# Tuning a minibinder against a Bradyrhizobium glycosylase-like protein

The surface this binder covers is made mostly of loops, with a little helix alongside. It belongs to a uracil-DNA glycosylase-like domain-containing protein from Bradyrhizobium, and the binder is a helical miniprotein of 67 residues.

Target: MTPTPIKHKFRNHEINPATRCLIIGTFNPDTPKNTADFFYGTGRNDLWSLLPAAFGVEGHLKGKNRNPERLRFTRERGIDFVDIISEVMVDTDRAHHRKDSYIGGRVSVWRDVTGLMDELPNLERACFTRKTFNDVPGIEDHVRKIASYCDGNNARNRRIVFRCLVSPSRLAPGKDKQKEWSAFLMRAR

Starting binder: GPLTEEEQFPVNERIFSAYEDQLEAARDAGDDEAARAILLQMKQFVKDNGSFEEHIGEIDNALKALQ

Predicted structure:
Amino acid sequence: MTPTPIKHKFRNHEINPATRCLIIGTFNPDTPKNTADFFYGTGRNDLWSLLPAAFGVEGHLKGKNRNPERLRFTRERGIDFVDIISEVMVDTDRAHHRKDSYIGGRVSVWRDVTGLMDELPNLERACFTRKTFNDVPGIEDHVRKIASYCDGNNARNRRIVFRCLVSPSRLAPGKDKQKEWSAFLMRAR
Amino acid sequence: GPLTEEEQFPVNERIFSAYEDQLEAARDAGDDEAARAILLQMKQFVKDNGSFEEHIGEIDNALKALQ
């Protein structure tokens, strides 16, 4: 078994220092099968429908070649993205071992999200994009660290509204996803 | 000849997206029996084709939520 590192696809994304609302996801593997061109940028994800609708903007920002519109939309509203994982190590499948998904891999580098938050003086709200933690070992501890930071456990005693939201994935069940996301996002403006 | 993996993946992506559309419609209708049937079909499709294996956990969680 030879471990293979998989880095974050959007590792070079620079977060806007003026960000007021930080949306924190899990991971975006830099692999050929990940066709996303931005955070939540696949058709399997409803985030780019939930976001415009939360602000009363007609239509959606799903699909290919929408990044200029996405970036304008989010920068105008103080929204930005980060994922909590920077790199995973996965075992390359051989004759008798199924290739594990990048999500099922072993996390080798966690993103220092609270350190990032220190760099965002206007940050008012943050969310984690799901309510379940049982598929990635260690993720709950890292989410709890972010929640604790937001509760004032930081050098500046800043209080940031933190919530875990229903996943925007099309597969995830969730009554009133739009209502929950809209309630969280309306203060981003 | 049979499709290569590269040629088959776009076809499988369209099929999986169609299942997702059907699932959404069943959930919008409140039809839990249809939603469960669609999720089981999606799970079998993933197993038969070896594509989208990363979604097995999500499919299982969605099935559990219908119990």

Nothing here is measured: the structures are computed, and each binding change reflects how a structure prediction model rates the interface. Every variant adds mutations to the incumbent, the best binder so far, and is compared with it.

## Helices 1 and 3 along the target's loops

The first variant combines F16M and R27I in helix 1, and predicted affinity falls. In the starting binder, F16 rests against the target's R44, while R27 hydrogen-bonds to the backbone of target residues R170 and L171 and touches P173. Isoleucine's side chain cannot make those bonds, a plausible cost, though the model cannot place this variant reliably.

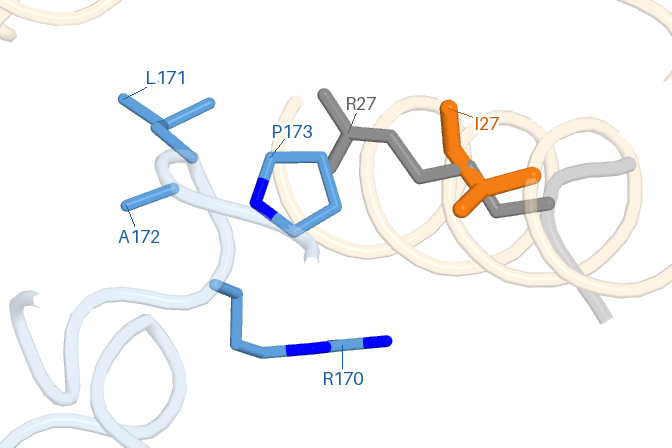
R27I beside the target's R170, L171, A172 and P173, with the old side chain gray, the new one orange and target residues blue. Each close-up shows one of several predicted models, with close polar atoms joined by dashes; the discussion ignores those that don't recur across predictions.

E53R with A62S, both in helix 3, comes out behind in the prediction. E53 has no consistent partner, and A62 only grazes the target's L171 and P173. The new binding mode is uncertain, and such thin contacts don't explain the result.

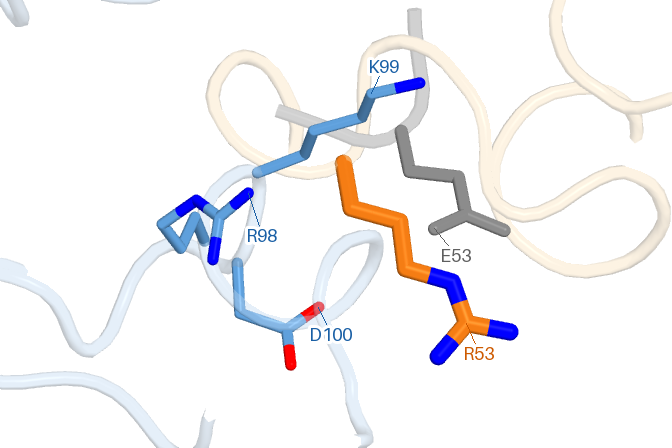
E53R near the target's R98, K99 and D100.

Swapping neighboring acids in helix 1, E20D and D21E, makes predicted affinity fall sharply. Both originals form salt bridges with the target's R170, and E20 also lies against its R44. No dependable arrangement emerges. The charge is unchanged, so side-chain length and fit may be what matters.

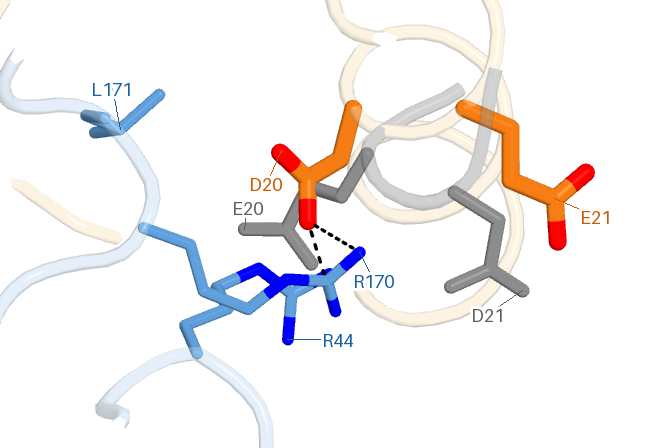
E20D and D21E with the target's R44, R170 and L171.

E24P on its own comes out far behind in the prediction. It removes a salt bridge to the target's R170 and puts proline, which lacks a backbone NH, inside helix 1. Either could explain why the model no longer settles on a complex.

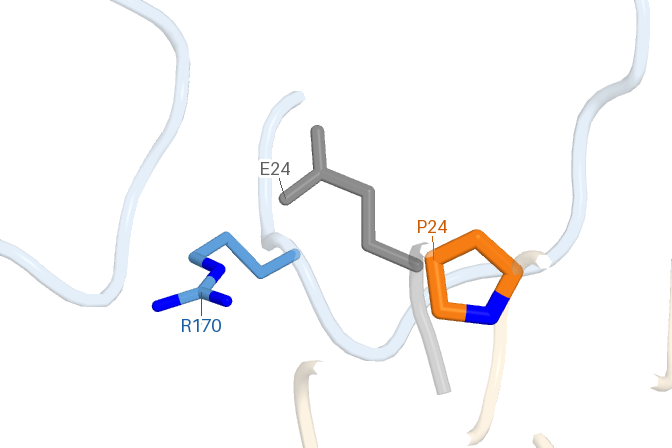
E24P next to the target's R170.

With S17W and R27I, predicted affinity falls steeply. S17 only brushes the target's R170, so tryptophan may be too bulky there, and R27's hydrogen bonds to the target backbone are again given up. The placement is too doubtful to separate these effects.

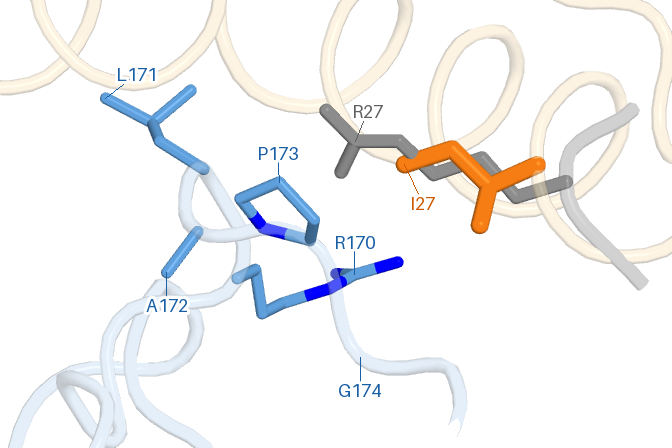
R27I alongside target residues R170 through G174.

In helix 3, H55R plus E58M comes out behind in the prediction. H55 sits against the target's R44 and L171, while E58 hydrogen-bonds to its S169 and also touches L171. The new geometry is unresolved, but arginine could repel R44, and methionine is a poor hydrogen-bond partner.

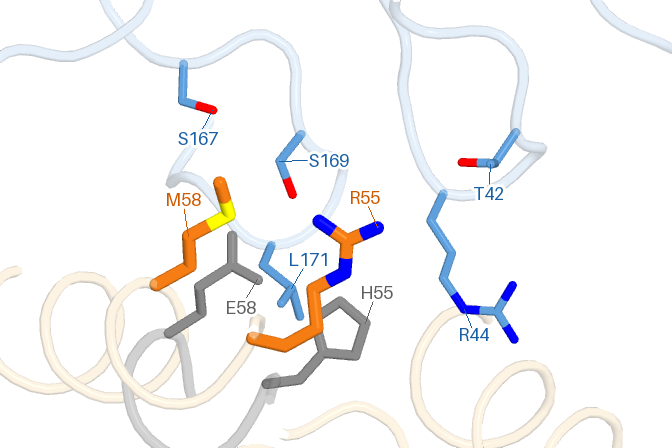
H55R and E58M near the target's R44, S169 and L171.

Predicted affinity falls a long way for E13Y with E20N. These helix 1 glutamates pair with the target's R44 and R170, respectively, and neither replacement is charged. Lost salt bridges or E20's lost packing could be responsible, but the model offers no trustworthy complex to check.

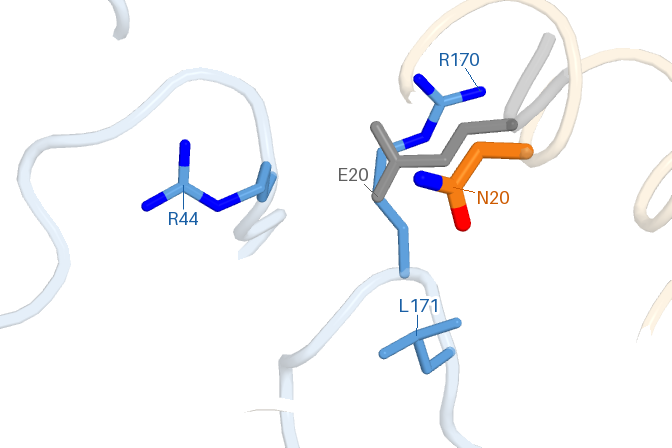
E20N among the target's R44, R170 and L171.

## The loop before helix 3 and the flanking contacts

S51D, in the binder loop leading into helix 3, comes out ahead in the prediction. Serine has no lasting contact, whereas aspartate forms a salt bridge with the target's K33, the likely source of the gain. Elsewhere, binder residues F16 and L23 settle against the target's L171, and R27 adds a hydrogen bond to the backbone of its A172. This variant becomes the incumbent.

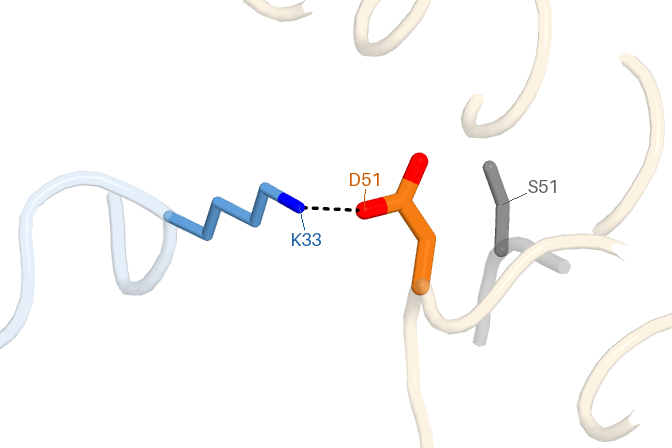
S51D with the target's K33.

Adding F9L and E13F in helix 1 makes predicted affinity fall heavily. Leucine still touches the target's K33, as F9 does. Phenylalanine at 13 leans on the target's R44 but cannot replace the salt bridge, and binder F16 slips off target L171. The missing charge pair is the likeliest culprit.

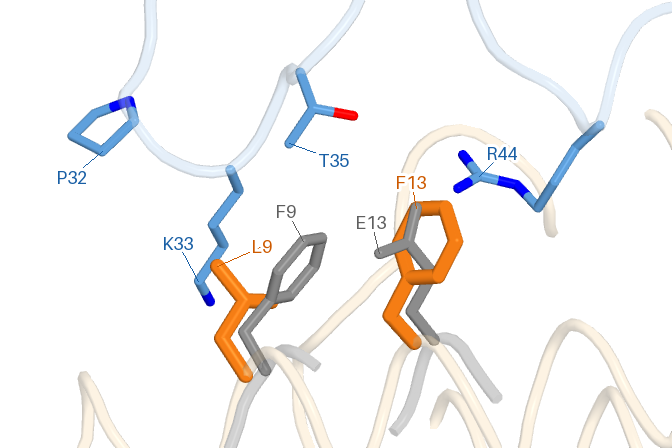
F9L and E13F near the target's K33, T35 and R44.

R27I together with D60Y lands far behind in the prediction, with no clear binding mode. D60, in helix 3, has no regular partner, while R27 in the incumbent bonds to the target backbone from R170 to A172. Repeated losses suggest this arginine matters, although R27I never appears alone.

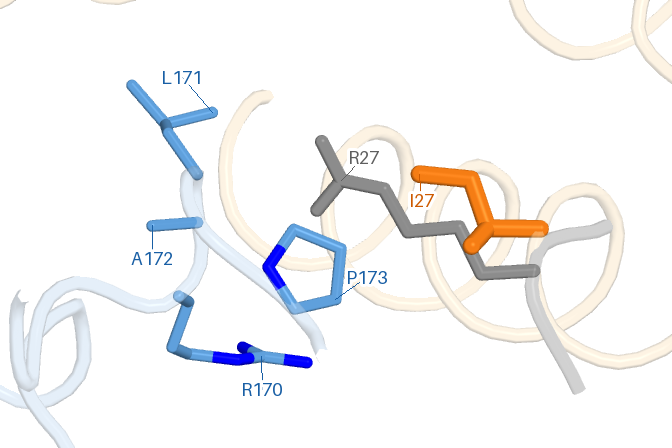
R27I facing the target's R170, L171, A172 and P173.

For the loop pair D51W and F52V, predicted affinity falls. Tryptophan gives up the salt bridge to the target's K33 and finds no stable substitute. Valine touches the target's D100 instead of its R44, and binder F16 loses R44 too. Both lost charge pairing and lost packing may contribute.

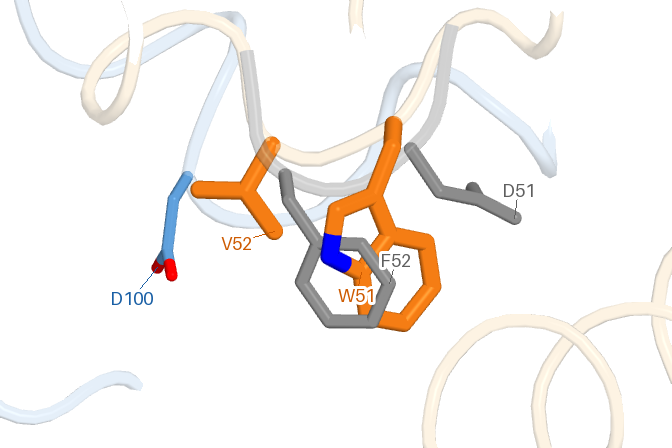
D51W and F52V near the target's D100, with the old binder laid onto the new pose.

D51K with A65F also comes out behind in the prediction. Lysine puts a positive charge beside the target's K33, probably turning attraction into repulsion. In helix 3, phenylalanine packs against the target's P173, which alanine only skims. Binder E20 gains a salt bridge to target R44, while binder L23 leaves target L171.

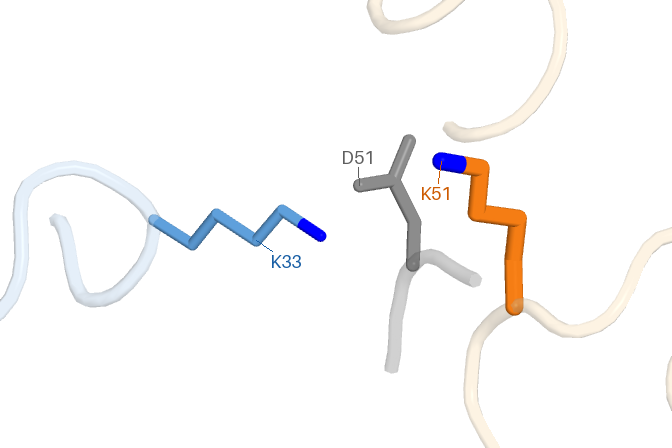
D51K beside the target's K33.

Predicted affinity falls with F9M and E53D. Methionine keeps the contact with the target's K33, and position 53 trades a faint touch on target H97 for equally faint ones on K99 and S101. Binder F52 comes away from target R44, which may matter more, though neither mutation can be singled out.

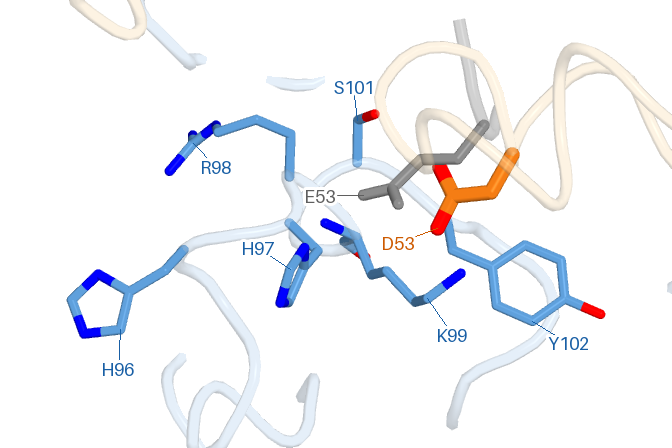
E53D near the target's H97, R98, K99 and S101.

## The binder's central face

The pair S17D and H55Y comes out ahead in the prediction. In helix 1, aspartate replaces serine's glancing contact with target R170 by a salt bridge to R44. In helix 3, tyrosine keeps the histidine's contact with target L171 while also packing against R44 and hydrogen-bonding to it.

Binder F16 loses target L171, and R27 its bond to target A172, but fuller engagement of R44 seems to outweigh that. Both mutations join the incumbent and share the credit.

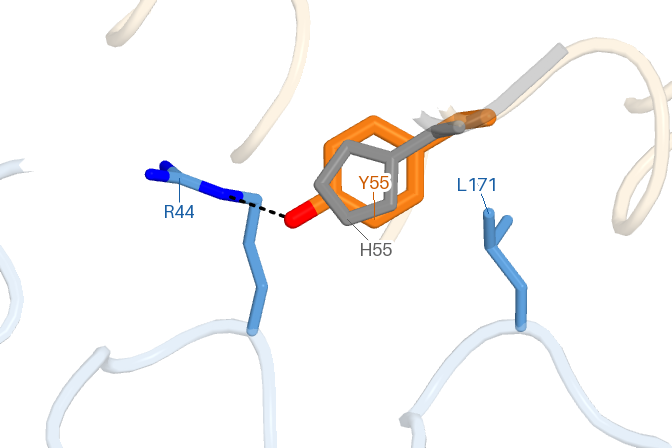
H55Y with the target's R44 and L171.

With F16M alone, predicted affinity falls. Phenylalanine lies against the target's R44, whereas methionine holds no consistent contact, and binder I59 also loses touch with target L171. A rigid, flat ring probably suits the arginine better than a flexible chain does.

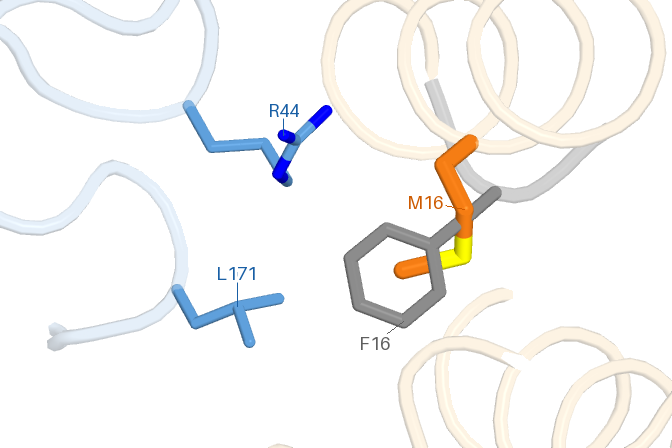
F16M near the target's R44 and L171.

E20L with G57H comes out far ahead in the prediction. Leucine gives up E20's salt bridge and backbone hydrogen bond to the target's R170, but still packs against R44 and R170 and now reaches L171. In helix 3, histidine meets the target's D135, where glycine has no steady partner. Binder E13 also gains a hydrogen bond to target T35.

Position 20 may value packing above charge, which would fit the earlier losses with shorter, polar aspartate and asparagine, but the share owed to G57H is unknown. Both mutations are carried forward.

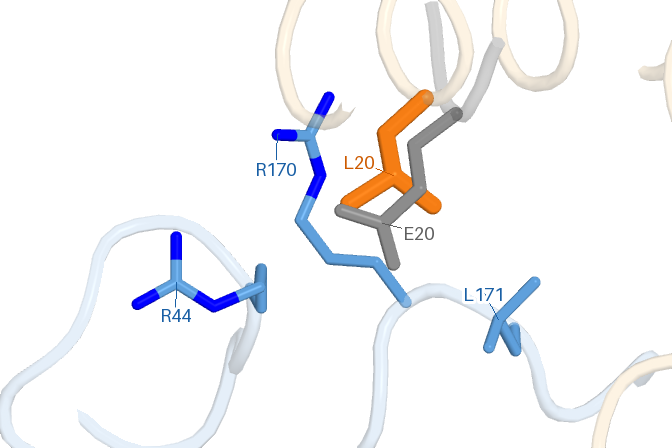
E20L among the target's R44, R170 and L171.

M42V with E53N leaves predicted affinity about level. In helix 2, the shorter valine loses methionine's contact with the target's L171, while position 53 shifts from target R98 to K99 and S101. These changes may be minor or may cancel, and the incumbent stays.

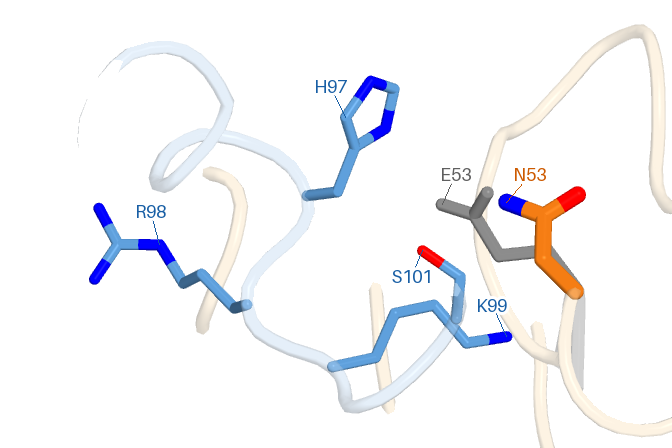
E53N near the target's H97, R98, K99 and S101.

## What this target wants

The best design carries S17D, E20L, S51D, H55Y and G57H. Its interface is modelled with confidence, and its predicted affinity is far above that of the start.

Final binder: GPLTEEEQFPVNERIFDAYLDQLEAARDAGDDEAARAILLQMKQFVKDNGDFEEYIHEIDNALKALQ

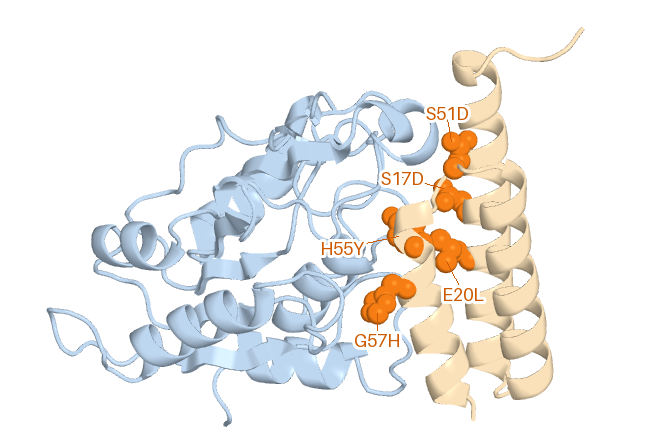
The final complex, with the target pale blue, the binder pale orange and side chains that differ from the start as orange spheres.

The predictions favor surrounding the target's R44 with both acids and aromatic rings: binder E13 and D17 supply salt bridges, while F16, F52 and Y55 pack against it. They also favor binder acids at 21 and 24 for target R170, and at 51 for target K33.

The target's L171 suits nonpolar company, supplied by binder L20, L23, M42, Y55 and I59, although M42 may be dispensable. Binder R27 and E58 hydrogen-bond to the same target loop, and H57 extends the interface to target D135.

The predictions discourage proline at binder position 24 and methionine at 16. Less certainly, since these changes come in pairs, they argue against removing R27 or the acid at 13, a short polar residue at 20, tryptophan at 17, and positive charge at 51 or 55, where it would face the target's own basic residues.